The starting design was a nanobody of 118 residues that lay across strands, loops and a helix of the Bem1 protein of Saccharomyces cerevisiae.

Target sequence: GAMGSSTSGLKTTKIKFYYKDDIFALMLKGDTTYKELRSKIAPRIDTDNFKLQTKLFDGSGEEIKTDSQVSNIIQAKLKISVHDI

Starting nanobody: QVQLQESGGGLVQAGGSLRLSCAASGSTISDSIVGWYRQAPGKEREFVAAILFDWITSYADSVKGRFTISRDNAKNTVYLQMNSLKPEDTAVYYCAVKLDVDDDEIYWGQGTQVTVSS

Structure prediction before any mutation:
């Protein structure tokens, strides 16, 4: 028989996250909000108390705090570092 | 494969300005992460500034408000405008590029000397 309903989804982009000695990845839609991003990260590192920074080069970073920043990061496929507060 | 040529260094009095240039050949860097590092005698190389596209920038705290990174994609060149220079800014400045955001390989220029006298 034919499959039922079709599923359409937004494209996802693989974004790498650096936390202490760990590297993990999330598949993120282009419209992912800052709140959604935090909710996906928290279970991976077992804490809600963290900040996010762009990772352009070693020793570089601007703190990520807005939906617009998240959108730009996903579009650019930038790596993100995660820091305990 | 990519070659980076810095220029614009020199001797300047404190309070002065310089503009460094990093011209790339062998590869287009318009979609690459490009940055500047510096190394003073006896110190570790430290991050100064980086840019991706025309809008994603990052600066070391010590240079915010004084230094501006920019690019001219038609010339395949990235600039570092350095204003209000201090003796502490004296260093060899290196251009660095990551051709692919997902790649860990960094290509370095040979460096250009900046000396700020009091």
């Amino acid at each position: 028989g034919a499959m039922g309903s079709s599923t359409s989804g937004l494209k996802t982009t693989k974004i790498k996250f650096y936390y202490k000695d760990d590297i993990f990845a999330l598949m993120l839609k282009g419209d992912t909000t800052y709140k959604e991003l935090r909710s996906k990260i928290a279970p991976r590192i077992d804490t809600d108390n963290f900040k996010l920074q762009t990772k352009l080069f070693d020793g570089s970073g601007e703190e990520i705090k807005t939906d617009s920043q998240v959108s730009n990061i996903i579009q650019a496929k930038l790596k993100i570092s995660v820091h305990d507060i | 494969q990519v070659q980076l040529q810095e220029s614009g260094g020199g001797l300047v009095q404190a309070g002065g300005s310089l503009r460094l240039s990093c011209a790339a050949s062998g590869s287009t860097i318009s979609d690459s992460i490009v940055g500047w590092y510096r190394q003073a005698p006896g110190k570790e190389r430290e991050f100064v500034a980086a840019i991706l596209f025309d809008w994603i920038t990052s600066y070391a705290d010590s240079v915010k408000g004084r230094f501006t990174i920019s690019r001219d994609n038609a010339k395949n060149t990235v600039y570092l405008q350095m204003n209000s220079l201090k003796p502490e800014d004296t260093a060899v400045y290196y251009c660095a590029v990551k051709l692919d955001v997902d790649d860990d390989e960094i290509y370095w220029g040979q460096g250009t000397q900046v000396t700020v006298s009091s």

Residues are numbered sequentially along each chain, without an antibody scheme. The binder's Ile33, Tyr37, Ala50, Ala96, Lys98 and Ile106 gathered around target Phe57. Its CDR2 loop covered target Leu56 and Leu78, while Asp104 in CDR3 formed a salt bridge with target Lys79. All structures and binding changes here were computed, not measured. Each mutant was made from, and compared with, the best design so far, called the template.

The first mutant had methionine in place of Ala50, isoleucine for Phe53, asparagine for Trp55 and tyrosine for Ser58. This was predicted to hurt binding. No reliable pose emerged, but Ala50 had rested against target Leu56 and Phe57, where methionine may have lacked room.

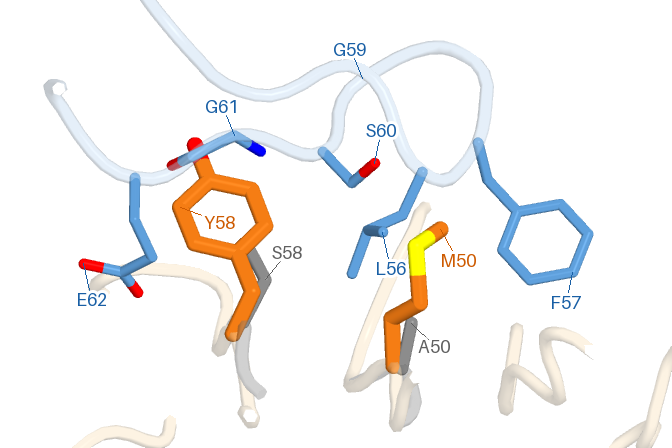
Tyr58 and Met50 (orange) replacing serine and alanine (gray), overlaid on the template's pose near target Leu56, Phe57 and Gly61 (blue). The close-ups each come from a single predicted structure, whose polar contacts are dashed; a bond that most other predictions lack is treated as absent in the text.

Against the template, a mutant with asparagine in place of Tyr59, leucine for Val97, phenylalanine for Lys98 and glutamate for Asp102 was modelled as weaker. Removing Lys98 might have eased repulsion from target Lys79, but the binder's lysine had also lain against target Phe57. The new contacts were uncertain.

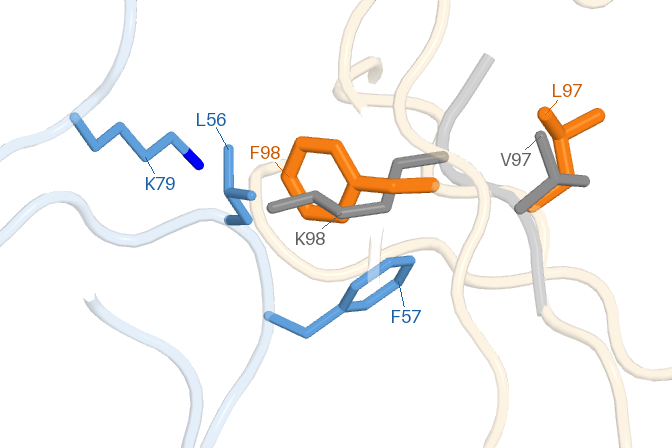
Mutations to Phe98 and Leu97, overlaid on the template's pose near target Phe57 and Lys79.

With proline in place of Ala50, isoleucine for Val97, tryptophan for Asp102 and valine for Ile106, the target was expected to be bound less well. The mutant could not be placed reliably, though changing Ala50 and Ile106 may have disturbed the lining around target Phe57.

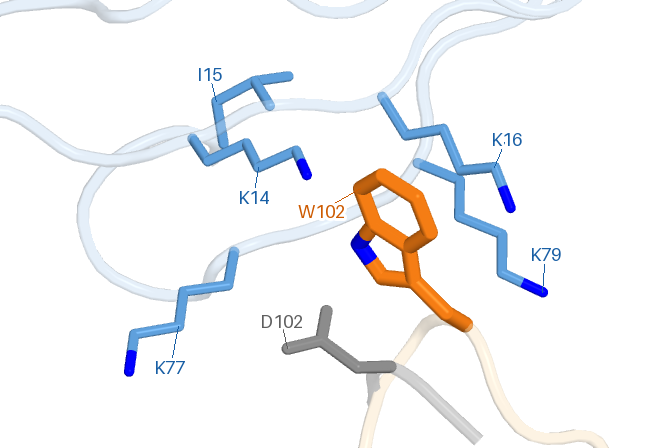
The mutation to Trp102, with target Lys16, Lys77 and Lys79.

Next came alanine in place of Leu52, tyrosine for Asp54, glycine for Ser58 and alanine for Val101. The computed verdict was stabilizing, and this mutant became the template. Where Asp54 had found no steady partner, Tyr54 lay against Asn72 and Gln75 of the target helix and hydrogen-bonded to the latter. Ala52 kept target Leu78 but released Leu56, Gly58 gave up a hydrogen bond to the backbone of target Gly61, and Ala101 only grazed the target. Tyrosine's broad ring and polar tip plausibly outweighed these losses, although its effect was not isolated.

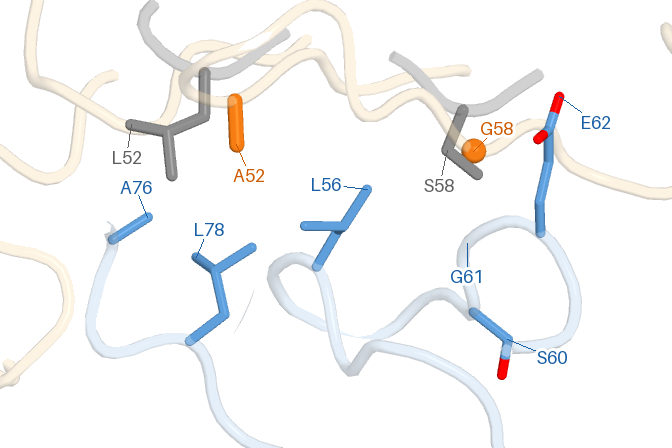
Mutations to Gly58 and Ala52, with target Leu56, Gly61 and Leu78.

Leucine in place of Ile33, with arginine for both Tyr54 and Ala101, left predicted binding about the same, and the template stood. Arg54 lost hold of the helix, while Arg101 hydrogen-bonded to the backbone of target Ala76 and met Leu78. Binder Leu33 traded target Leu78 for Leu56, and binder Asp102 gained a salt bridge to target Lys77. Gains and losses apparently cancelled.

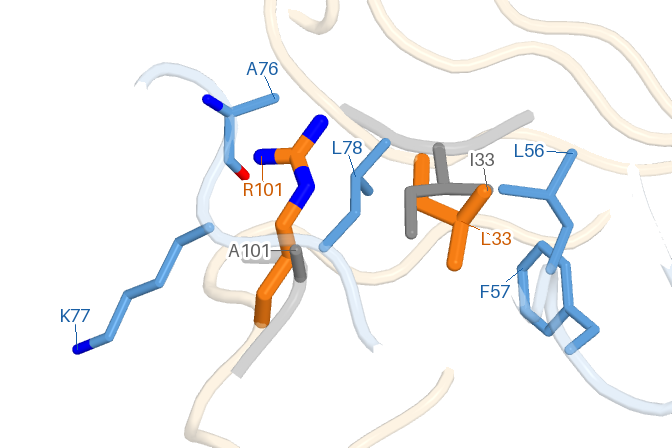
Mutations to Arg101 and Leu33, with target Leu56, Phe57, Ala76 and Leu78.

Compared with the template, valine in place of both Ile33 and Phe53, with threonine for Ile106, gave far stronger computed binding and was carried forward. Val33 kept target Phe57 but left Leu78, while Val53 and Thr106 merely brushed their former partners, target Ala76 and Phe57. Binder Phe47 newly met target Asp58. Smaller side chains may have let the nanobody settle differently, but the contacts, mostly losses, did not explain so large a gain.

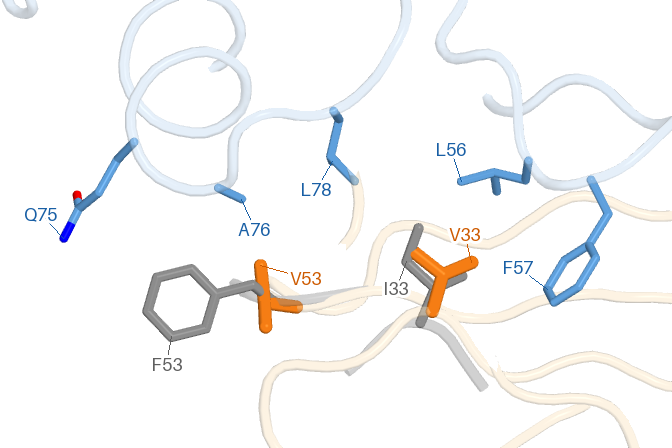
Mutations to Val33 and Val53, with target Phe57, Ala76 and Leu78.

With glycine in place of Ala50, asparagine for Tyr59 and serine for Asp104, the target was predicted to be bound far worse. Gly50 lacked the methyl group that had touched target Leu56 and Phe57, and neutral Ser104 lost the salt bridge to target Lys79. Either loss could have mattered, and new contacts from binder Ala101 to target Lys77 and Lys79 evidently did not compensate.

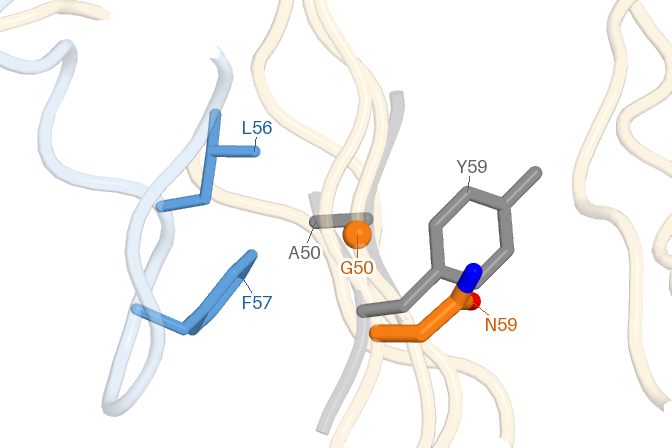
Mutations to Gly50 and Asn59, with target Leu56 and Phe57.

For alanine in place of Gly35, threonine for Ala52 and valine for Tyr54, the modelled verdict was strongly destabilizing. Ala35 reached target Phe57 as binder Ala50 lost it, suggesting that the added methyl displaced the ring. Thr52 added contact with target Leu56. Val54 still touched target Asn72 but had no hydroxyl to offer Gln75.

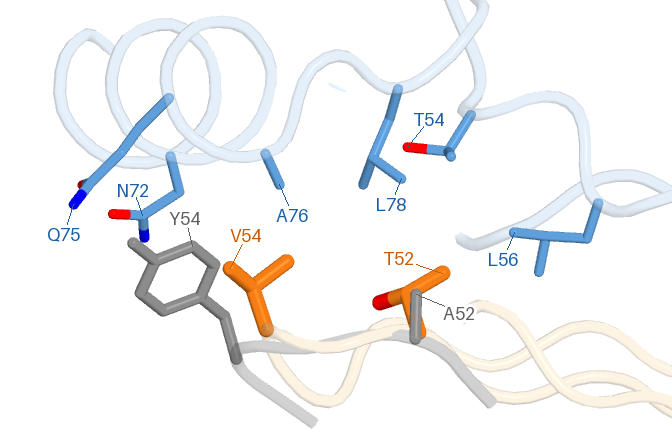
Mutations to Val54 and Thr52, with target Leu56, Asn72, Gln75 and Leu78.

Another mutant carried glutamate in place of Val53, threonine for Ile56 and methionine for Ala101. It was predicted to hurt binding badly. Its pose was unresolved, but polar groups may have been ill suited beside target Ala76 and where Ile56 had covered target Thr54.

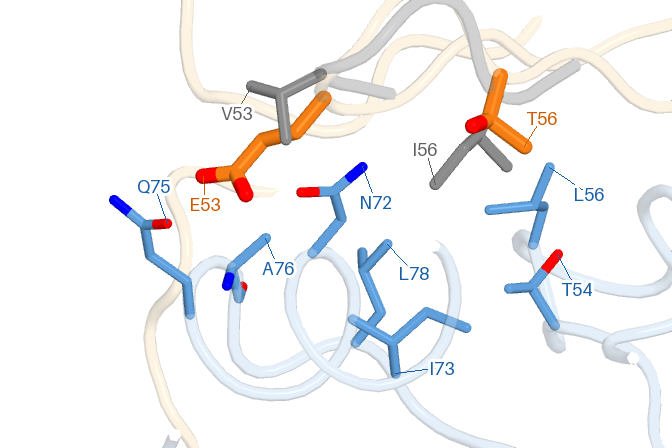
Mutations to Thr56 and Glu53, overlaid on the template's pose near target Thr54 and Ala76.

Relative to the template, proline in place of Val33, tryptophan for Tyr59 and arginine for Lys98 gave much weaker modelled binding. No dependable structure resulted. Val33 and Lys98 had both flanked target Phe57, a fit that proline's constrained backbone or arginine's wider tip could have spoiled.

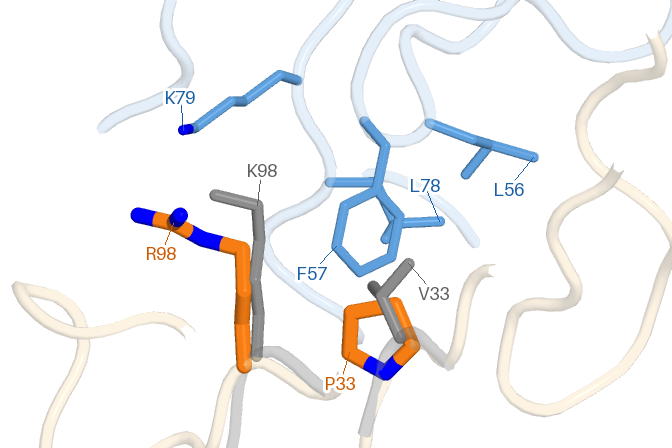
Mutations to Arg98 and Pro33, overlaid on the template's pose near target Phe57 and Lys79.

After valine was put in place of Ala50, tryptophan for Ala96, isoleucine for Ala101 and tyrosine for Asp102, the target was expected to be held far less well. Ala50 and Ala96 had bordered target Phe57, so crowding was a likely cause, though no trustworthy pose confirmed it.

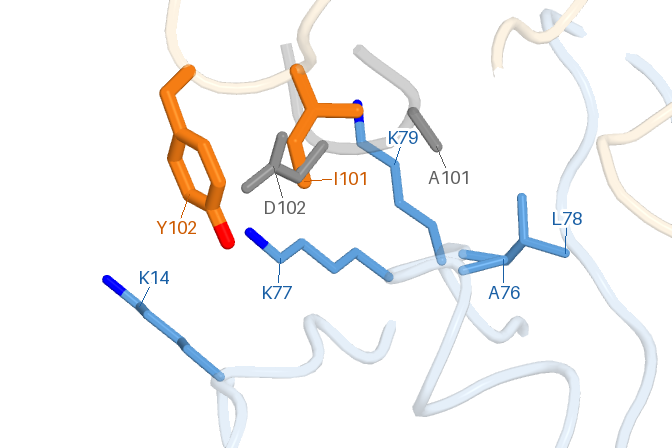
Mutations to Ile101 and Tyr102, overlaid on the template's pose near target Lys77, Leu78 and Lys79.

The next change was arginine in place of Gly35 and isoleucine for Gly58, computed to be severely destabilizing for binding. The glycines had skimmed target Phe57 and Leu56, respectively. The new arrangement was uncertain, but one or both sites may have lacked space for a large side chain.

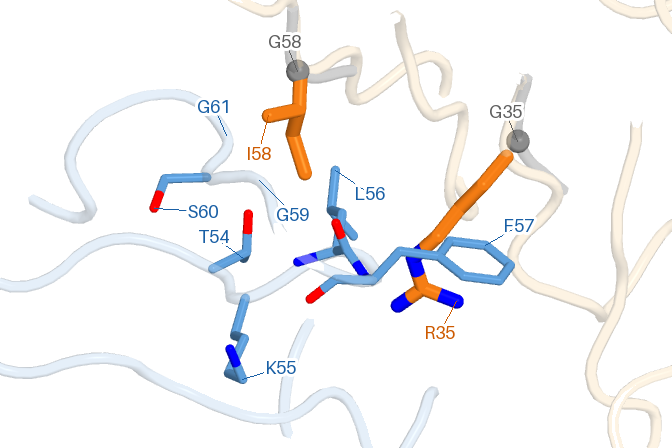
Mutations to Ile58 and Arg35, overlaid on the template's pose near target Leu56, Phe57 and Gly61.

Asparagine in place of Trp55, together with lysine for Thr57, was predicted to help binding, and this mutant became the template. Position 55 had no steady contact before or after, and Lys57, like threonine, only skirted the target. Its positive charge may have favored nearby target Glu62, but no salt bridge appeared, and the contacts left the gain unexplained.

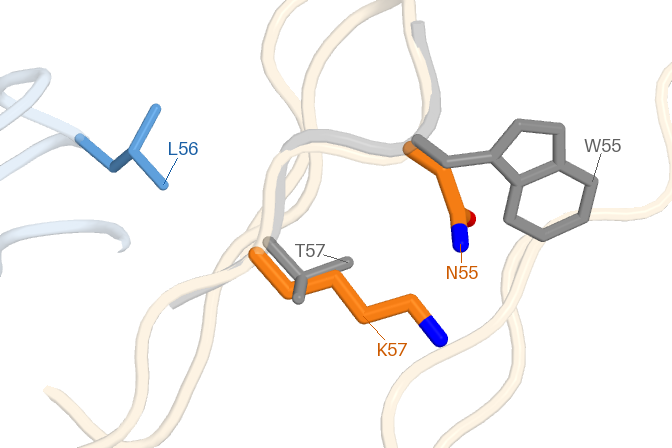
Mutations to Lys57 and Asn55, with target Leu56.

Against this template, proline in place of Gly35, methionine for Tyr54, leucine for Ile56 and glutamate for Asp102 gave far weaker predicted binding. The pose was doubtful. Methionine lacked tyrosine's hydroxyl for target Gln75, and proline may have distorted the binder backbone beside target Phe57.

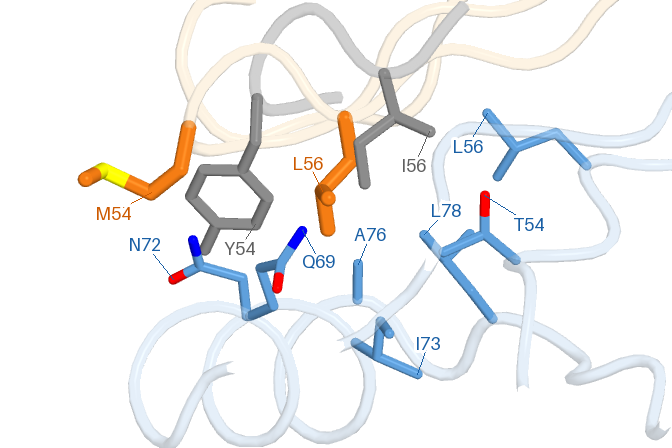
Binder mutations to Leu56 and Met54, with target Thr54, Leu56 and Asn72.

With tyrosine in place of Val34 and arginine for Ala52, the target was modelled as bound much more poorly. No contacts could be assigned, but a long, charged arginine seemed a poor match for target Leu78, and tyrosine may have strained the nanobody's own packing.

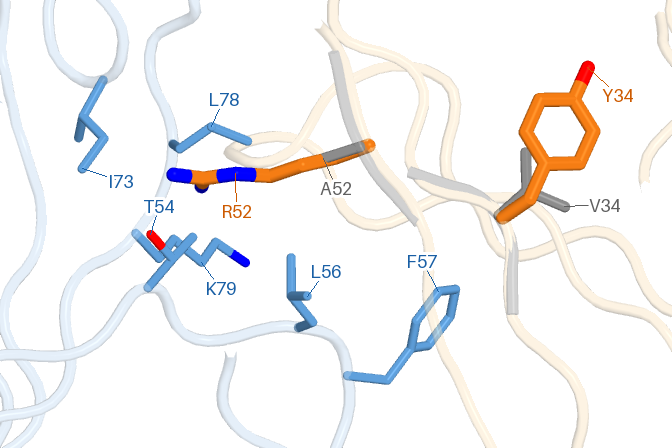
Mutations to Arg52 and Tyr34, overlaid on the template's pose near target Phe57 and Leu78.

For asparagine in place of Asp31, proline for Tyr54, serine for Gly58 and valine for Ala101, the computed verdict was strongly destabilizing. Ser58 met target Leu56 and Gly59 and hydrogen-bonded to the target's Ser60 backbone, Val101 shifted from target Leu78 to Lys77 and Lys79, and Asn31 stayed clear. The added contacts perhaps mattered less than the losses: Pro54 made no bond to target Gln75, and binder Ala50 slipped off target Phe57.

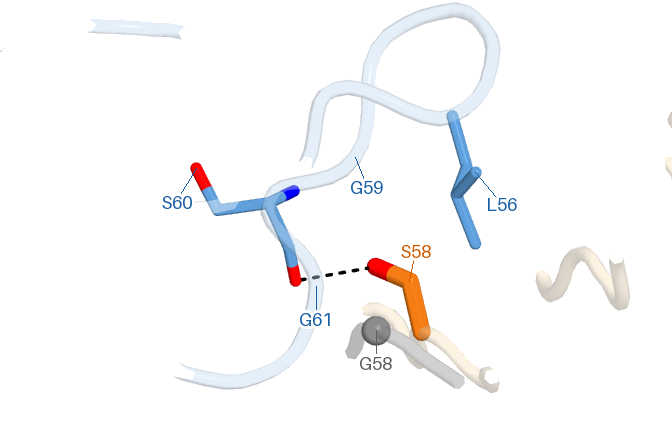
The mutation to Ser58, with target Leu56, Gly59, Ser60 and Gly61.

Serine in place of Gly35, methionine for Val53, threonine for Tyr54 and valine for Lys98 were expected to harm binding greatly. The mutant's placement was unclear. Threonine was probably too short to reach target Gln75, and Ser35 and Val98 may have reshaped the pocket around target Phe57.

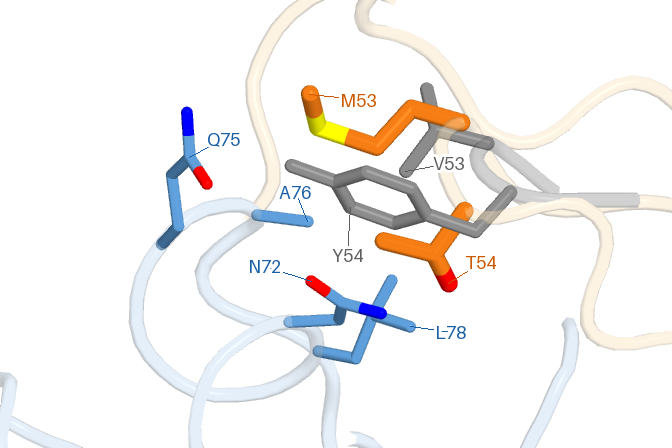
Binder mutations to Thr54 and Met53, with target Asn72, Gln75, Ala76 and Leu78.

Compared with the template, leucine in place of Ala50, threonine for Gly58 and asparagine for Asp102 gave much weaker modelled binding. No convincing pose was found. Added bulk beside target Leu56 may have been responsible, as may the loss of negative charge near target Lys77.

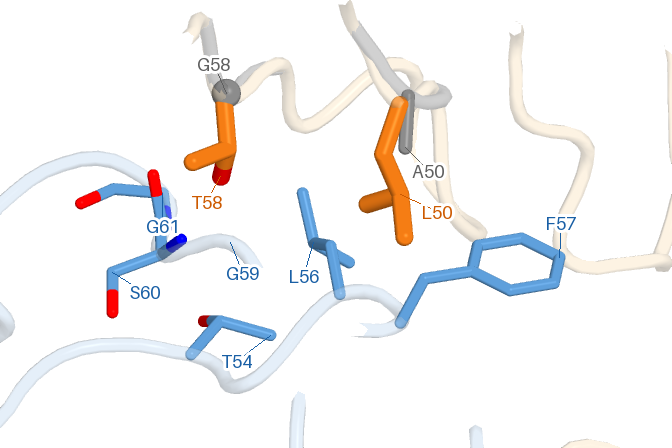
Mutations to Leu50 and Thr58, overlaid on the template's pose near target Leu56, Phe57 and Gly59.

With proline in place of Val34, valine for Ala50, lysine for Ala101 and glycine for Asp102, the target was predicted to be bound far worse. The structure was uncertain, but Val50 may have crowded target Phe57, and a more positive CDR3 may have been repelled by target Lys77 and Lys79.

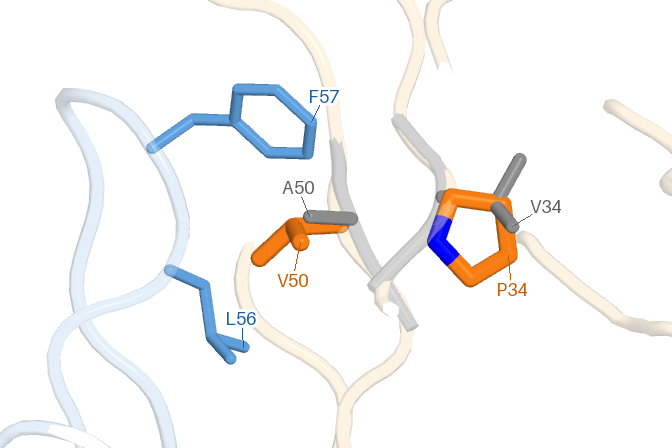
Mutations to Val50 and Pro34, overlaid on the template's pose near target Leu56 and Phe57.

The best design was the last template, which differed from the start by Val33, Ala52, Val53, Tyr54, Asn55, Lys57, Gly58, Ala101 and Thr106. Its interface was modelled with confidence, and its predicted binding was far stronger than the starting design's.

Final nanobody: QVQLQESGGGLVQAGGSLRLSCAASGSTISDSVVGWYRQAPGKEREFVAAIAVYNIKGYADSVKGRFTISRDNAKNTVYLQMNSLKPEDTAVYYCAVKLDADDDETYWGQGTQVTVSS

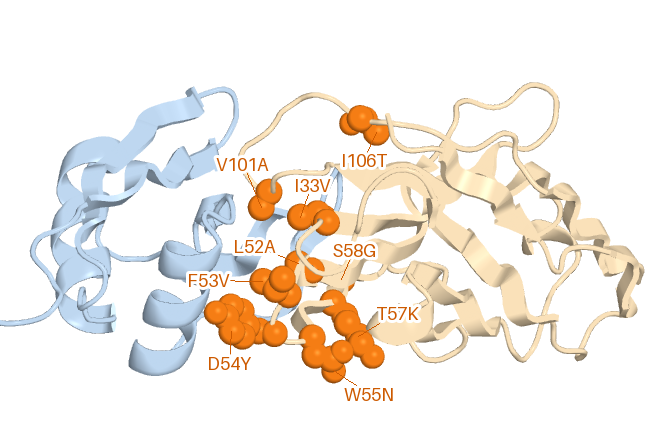
The final complex, with the target pale blue, the binder pale orange and the side chains that differ from the start as orange spheres.

The predictions favored a snug pocket for target Phe57, formed by the binder's aromatic Tyr37 and Phe47, its small Val33, Ala50 and Ala96, and the stem of Lys98. They also favored tyrosine at binder position 54 for target Asn72 and Gln75, isoleucine at 56 over target Thr54, alanines at 52 and 101 against target Leu78, and aspartates at 102 and 104 facing target Lys16, Lys77 and Lys79. Because mutations came in groups, these preferences remained inferences. The clearest thing to avoid was added bulk beside target Leu56 and Phe57: every mutant that replaced binder Gly35, Ala50 or Gly58 was predicted to bind worse, though even shrinking Ala50 came with a loss.